# Editing a nanobody against a GIY-YIG domain protein

The starting design was a nanobody modelled against a GIY-YIG domain-containing protein from Planococcaceae, gripping a largely hydrophobic face with all three binding loops (CDRs) and part of its framework. The structures were all predicted, and every outcome was computed from them rather than measured.

Target: MDKLEIVTWPFQDKILNKISNNELFLNYPVIYILNGSKEAYIGETVYFKKRMKSHVKNKDRKNLQYMHLIKHEKFNRSATFHLETKLINYF

Starting nanobody: EVQLQASGGGLVQPGGSLRLSCAASGITFPPNIMSWYRQAPGKQREVVATIILFILTIYQDSVEGRFTISRDMAKNTVYLQMNSLKPEDTAVYFCNAYVLGPFVLEYWGQGTQVTVSS

Here is the predicted structure of the unmutated complex.
């Protein structure tokens, strides 16, 4: 089945310190979501762990509870893939 | 109980259009990711289009420019507008949703048949 892969962690500095640098981080862009109960932040990065470490220190991200890495080989290689990092409110 | 109800399939000639709909009900939290998949006879199910947080859309190369995924957050409904249909688009189309929290919760709708034939 040709399907999205999603990996989820609590959005906490101590969890980030435990994530391996090798097998979950790719040499090309991946999509991530940081979410809480009423807001979310969506972005794109080639350095997931480093990017999440920056976010966890940001006071504007204090209401976010989970981080999700979203991967798909075919979508991550598409030239039509465009994203600016955004904080959104939903609900 | 979360339920996804897909509709809008049918028989259409090459070059025609169809609009698929998938309504989500029983949701405590709106899905963060919704997708359309398709499965042709003898082939594996494949992702066609994905919408993330109603703002980021991603398409399989073979449908980009012809298909448009969109979402109505008030109705918890995802759509697939399919234009310039080709015989190779013939498949059963499935909607899929993820609710992302401490766990990844995945939901599938029943399929709707799309047939593109002369």

Numbering runs sequentially along each chain, not by an antibody scheme. CDR2 lay across target I31, I33, I42 and I88, CDR1 reached target F91, and CDR3 rested on target I6, Y66 and H68. The framework met the target's N-terminus. All edits were made in the binder.

## Round 1

The edits were F to P at position 54 in CDR2 and Y to K at position 98 in CDR3. F54 had packed against target I88, and Y98 against target I6.

The pair outperformed the start in silico and became the best design so far. P54 still met target I88, while K98 only grazed target I6. CDR1 gained packing on target S37 and Y90, and some framework contacts disappeared. Proline may have stiffened CDR2, but neither edit was tested alone.

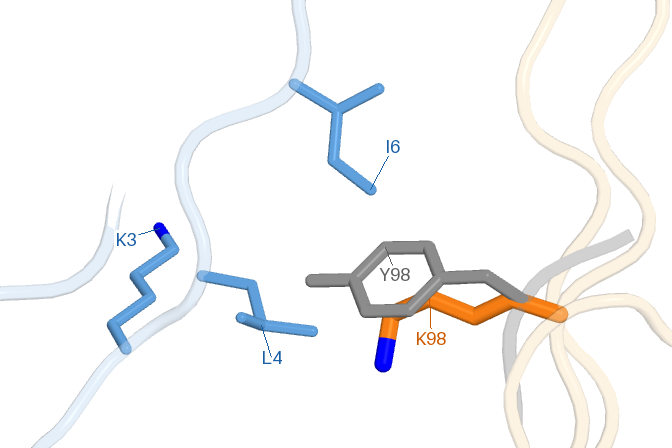
Y to K at position 98 near target K3, L4 and I6, with the old side chain gray, the new one orange and target residues blue. The close-ups each come from a single predicted structure, whose polar contacts are dashed; a bond that most other predictions lack is treated as absent in the text.

## Round 2

Next came L to Y at position 53 and L to V at position 100. L53 had rested on target I33 and I42. L100 had packed against target I6 and H68, its backbone hydrogen-bonding to target N35.

This variant scored below the best design so far. The pose shifted, Y53 barely reached target I42, and V100 contacted target I33 and H68 without the hydrogen bond. Leucine's shape probably fitted one or both sites better.

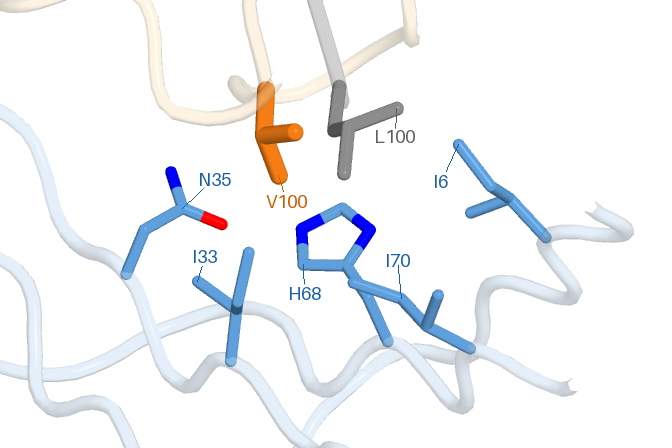
L to V at position 100, with target I6, I33, N35 and H68.

## Round 3

This round tried T to Y at position 28 and L to G at position 100. T28 had brushed target F91, while L100 held target I6, H68 and N35.

The edits were predicted to destabilize the complex. Y28 found no steady partner, and G100 only skimmed target N35 and H68. Removing leucine's hydrophobic side chain was the likelier cost.

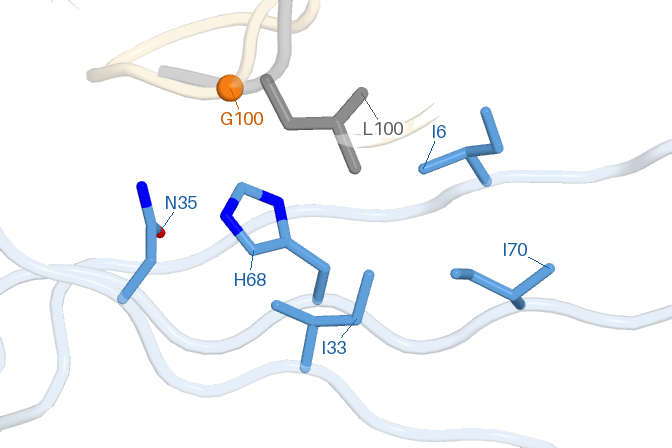
L to G at position 100, beside target I6, N35 and H68.

## Round 4

The edits were P to F at position 54 and I to V at position 55. Both old residues had touched target I88, and I55 also target K86.

The variant scored about level and was not kept. F54 packed on target I88, and V55 on target I42, L83 and K86. Both sites apparently tolerated another hydrophobic shape, unless the effects cancelled.

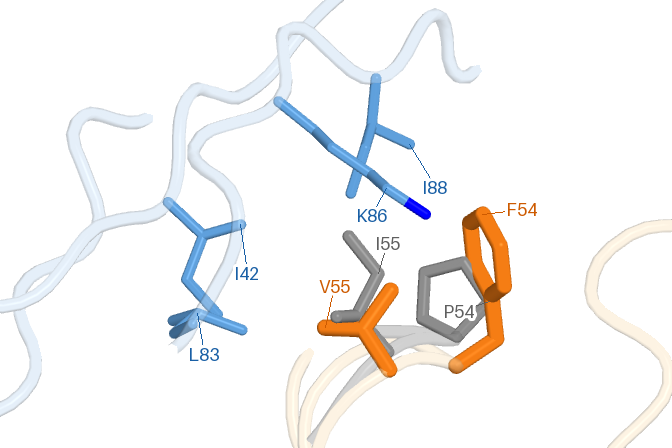
P to F at position 54 and I to V at position 55, with target I42, L83, K86 and I88.

## Round 5

Y to E at position 59 came with G to L at position 101. The backbone of Y59 had hydrogen-bonded to target K74, and G101 had lightly touched target T8, Y66 and H68.

The design underperformed badly in silico. E59 kept the backbone bond, and L101 merely grazed target H68. The contacts did not explain so large a drop, though CDR3 may have needed glycine's flexibility.

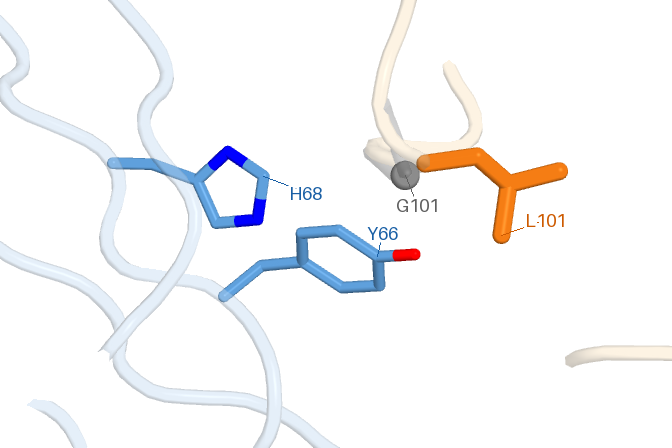
G to L at position 101, near target Y66 and H68.

## Round 6

Here the edits were N to T at position 32 and G to N at position 101. N32 had hydrogen-bonded to target N35 and Y90, while G101 skirted target T8, Y66 and H68.

This pair scored far below the best design so far. T32 lost both bonds, N101 had no stable contact, and binder L53 came off target I33 and I42. Threonine was perhaps too short to reach its partners, and losing glycine may have added to the cost.

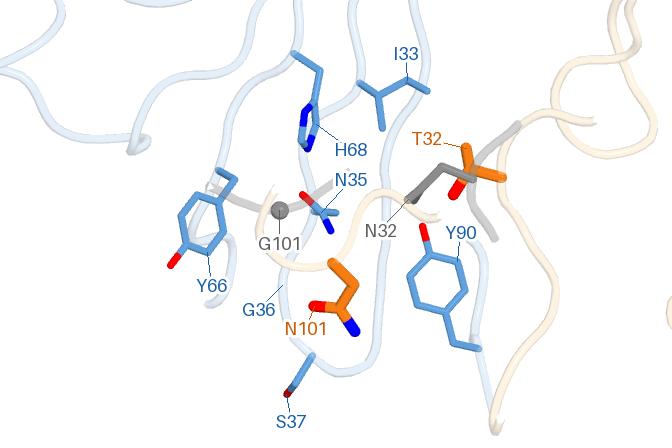
N to T at position 32 and G to N at position 101, with target N35, Y66, H68 and Y90.

## Round 7

I to V at position 33 was paired with K to Y at position 98. Binder I33 had packed against target L4, and K98 had hardly touched target I6.

The variant underperformed in silico. V33 still met target L4 and Y98 regained packing on target I6, so the contacts left the decline unexplained.

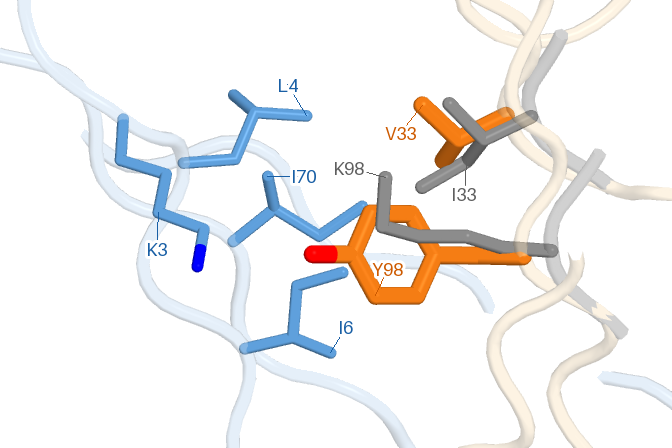
I to V at position 33 and K to Y at position 98, near target L4 and I6.

## Round 8

The edits were T to A at position 28 and P to V at position 102. T28 had grazed target F91, and P102 had leaned on target Y66.

Predicted stability was essentially unchanged, and neither edit was kept. A28 and V102 reproduced the old contacts, suggesting that valine could stand in for proline against the aromatic ring.

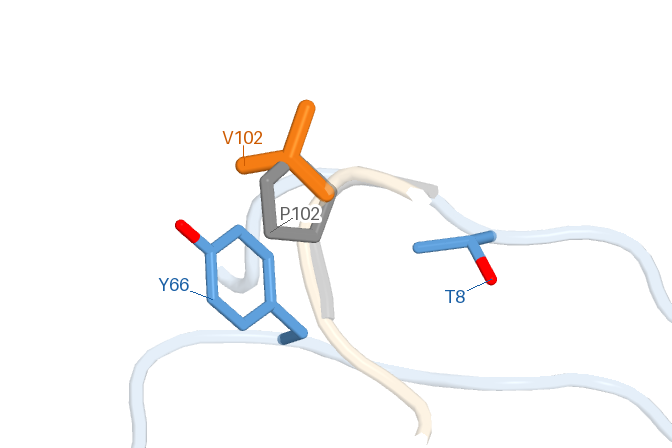
P to V at position 102, with target T8 and Y66.

## Round 9

This round introduced L to G at position 56 and P to G at position 102. L56 had packed on target I31, F75 and F81, and P102 on target Y66.

Together they were predicted to destabilize the complex. G56 barely met target I31, G102 barely met target Y66, and binder positions 53 to 55 each lost packing. Glycine probably left hydrophobic surface uncovered and loosened the loops.

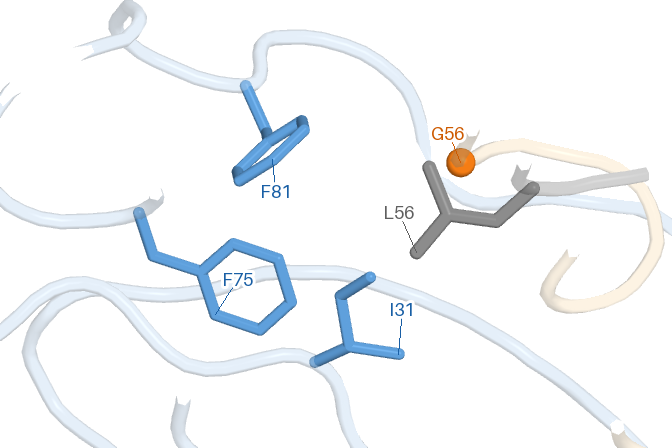
L to G at position 56, with target I31, F75 and F81.

## Round 10

I to V at position 55 was combined with L to V at position 56. I55 had touched target K86 and I88, and L56 target I31, F75 and F81.

The combination outperformed the best design so far in silico and replaced it. V55 moved onto target I42 and L83, while V56 kept leucine's partners. Compact branched side chains may have seated CDR2 more snugly. V55 had brought no gain alongside F54 in round 4, so V56 or the combination probably mattered.

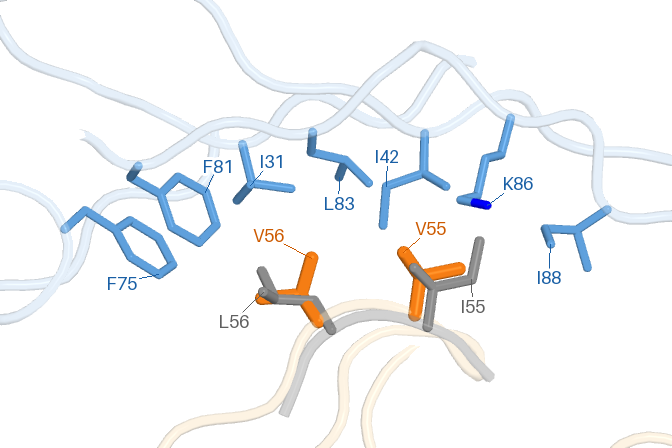
I to V at position 55 and L to V at position 56, with target I31, I42, F75, F81 and L83.

## Round 11

The edits were Y to I at position 59 and G to L at position 101. Y59 had bonded to target K74 through its backbone, and G101 had brushed target T8, Y66 and H68.

The result scored below the best design so far. I59 kept the bond and L101 packed on target N35 and Y66, but binder I52 left target I42 and binder V104 left target I6. Accommodating leucine may have disturbed packing elsewhere.

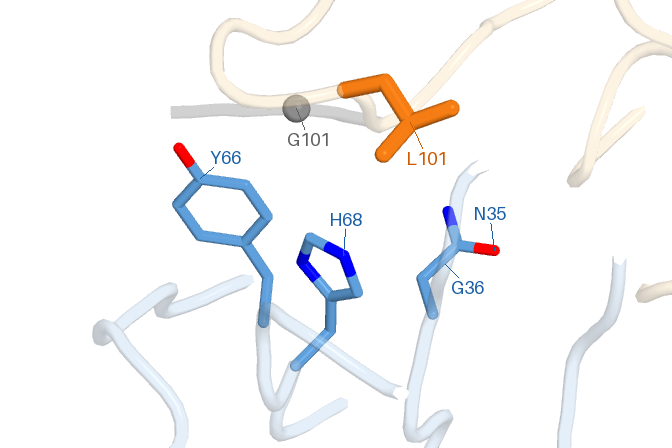
G to L at position 101, with target N35, Y66 and H68.

## Round 12

I to R at position 33 accompanied I to Y at position 58. Binder I33 had rested on target L4, and I58 on target H72, K74 and F75.

The variant scored far below the best design so far, and no reliable binding arrangement was predicted, so new contacts could not be read. A charge beside target L4 or a bulky ring beside target F75 could have been responsible.

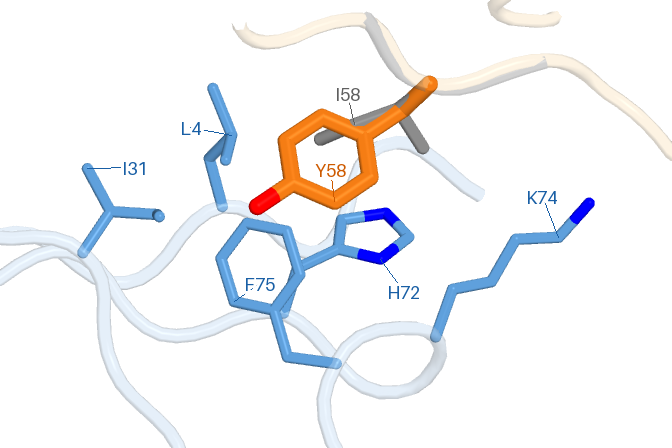
I to Y at position 58, laid onto the earlier design's pose, near target H72, K74 and F75.

## Round 13

The edits were N to E at position 32 and I to L at position 58. N32 had hydrogen-bonded to target Y90, and I58 had packed on target H72, K74 and F75.

The pair was predicted to stabilize the complex and became the best design so far. E32 hydrogen-bonded to target N35 and Y90 and packed on target I33 and Y90, while L58 stayed against target H72 and F75. Glutamate's longer reach plausibly helped, although leucine may have contributed.

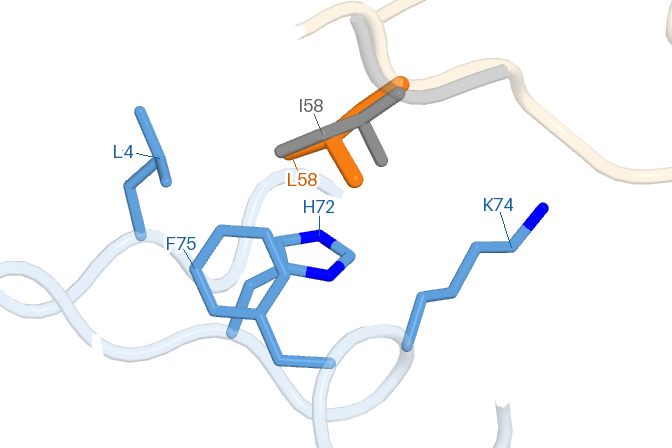
I to L at position 58, with target H72, K74 and F75.

## Round 14

This round joined L to V at position 100 with G to L at position 101. L100 had engaged target I6, H68 and N35, and G101 had skimmed target T8, Y66 and H68.

A large destabilization was predicted. V100 again lost target I6 and the backbone bond to target N35. L101 packed on target N35 and Y90, while binder P30 lost target Y90 and F91. A reshaped CDR3 may have crowded CDR1.

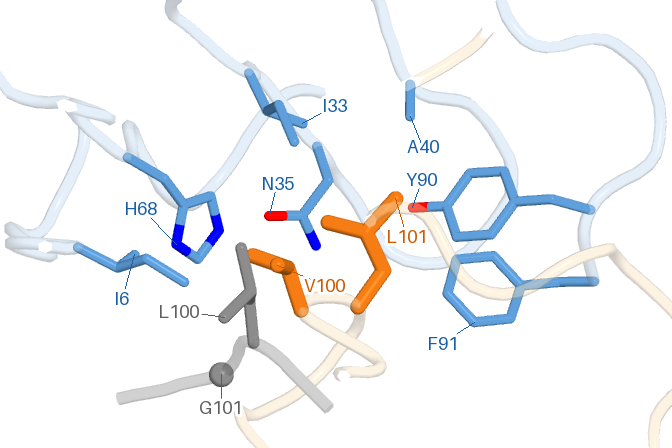
L to V at position 100 and G to L at position 101, with target I6, N35, H68 and Y90.

## Round 15

E to L at position 32 came with L to Y at position 53. E32 had hydrogen-bonded to target N35 and Y90, and L53 had packed on target I33, I42 and I88.

The design underperformed in silico. L32 packed on target I33 and I42, but its side chain could not hydrogen-bond, and Y53 again scarcely touched target I42. Either loss could account for the decline.

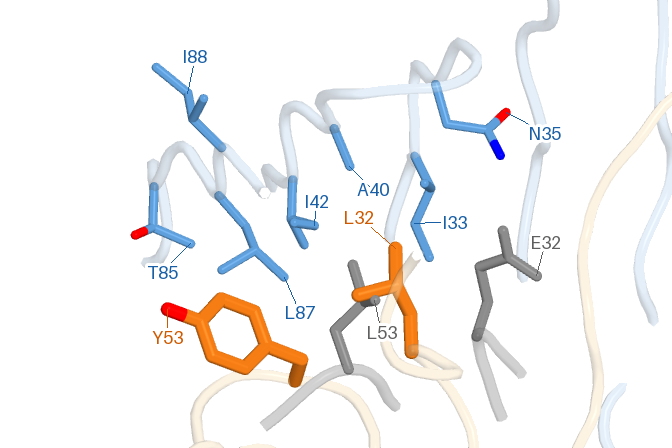
E to L at position 32 and L to Y at position 53, with target I33, N35, I42 and I88.

## Round 16

The edits were T to I at position 28 and G to D at position 101. T28 had brushed target F91, and G101 target T8, Y66 and H68.

This variant scored below the best design so far. I28 made the same faint contact, D101 found no lasting partner, and binder P30 and E32 lost some packing. Replacing glycine was again the likelier cause.

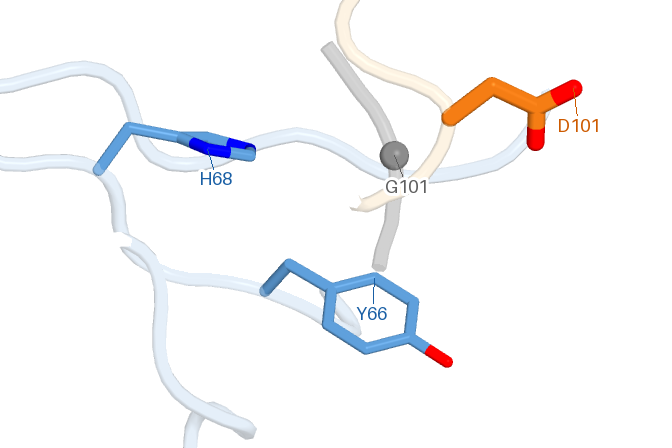
G to D at position 101, near target Y66 and H68.

## Round 17

Y to G at position 59 was tried with G to L at position 101. Y59 had made its backbone bond to target K74, and G101 had grazed target T8, Y66 and H68.

The edits were predicted to destabilize the complex. Both new residues kept the old contacts, but the salt bridge from binder E64 to target K74 vanished. Altered backbone flexibility at either position may have been to blame.

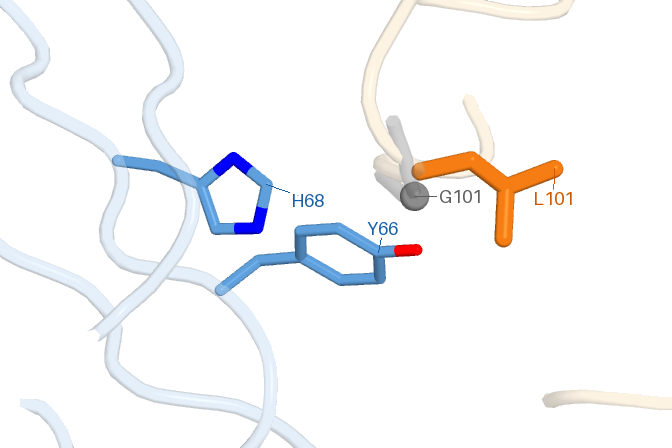
G to L at position 101, beside target Y66 and H68.

## What this target wants from a binder

The overall best design came from round 13 and carried E32, P54, V55, V56, L58 and K98. It scored far above the start, with a confidently predicted interface.

Final nanobody: EVQLQASGGGLVQPGGSLRLSCAASGITFPPEIMSWYRQAPGKQREVVATIILPVVTLYQDSVEGRFTISRDMAKNTVYLQMNSLKPEDTAVYFCNAKVLGPFVLEYWGQGTQVTVSS

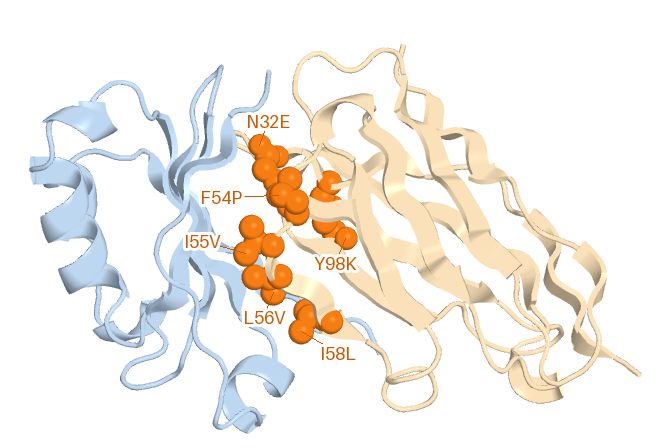
The final complex, with the target pale blue, the binder pale orange and side chains that differ from the start as orange spheres.

The predictions favored compact hydrophobic side chains across CDR2. Binder I52, L53, P54, V55, V56 and L58 covered the surface formed by target I31, I33, I42, F75, L83 and I88. Designs with tyrosine at 53 or 58, or glycine at 56, fared worse.

In CDR1, they favored F29 and P30 against target F91, isoleucine at 33 against target L4, and a polar side chain at 32, such as glutamate, able to reach target N35 and Y90. Binder D61 and E64 supplied acidic partners for target K74.

In CDR3, they favored lysine at 98, leucine at 100 against target I6 and H68, and proline or valine at 102 against target Y66. Because edits came in pairs, these preferences remain inferences. The most consistent was to avoid replacing binder G101: it hardly touched the target, yet every design without it scored lower.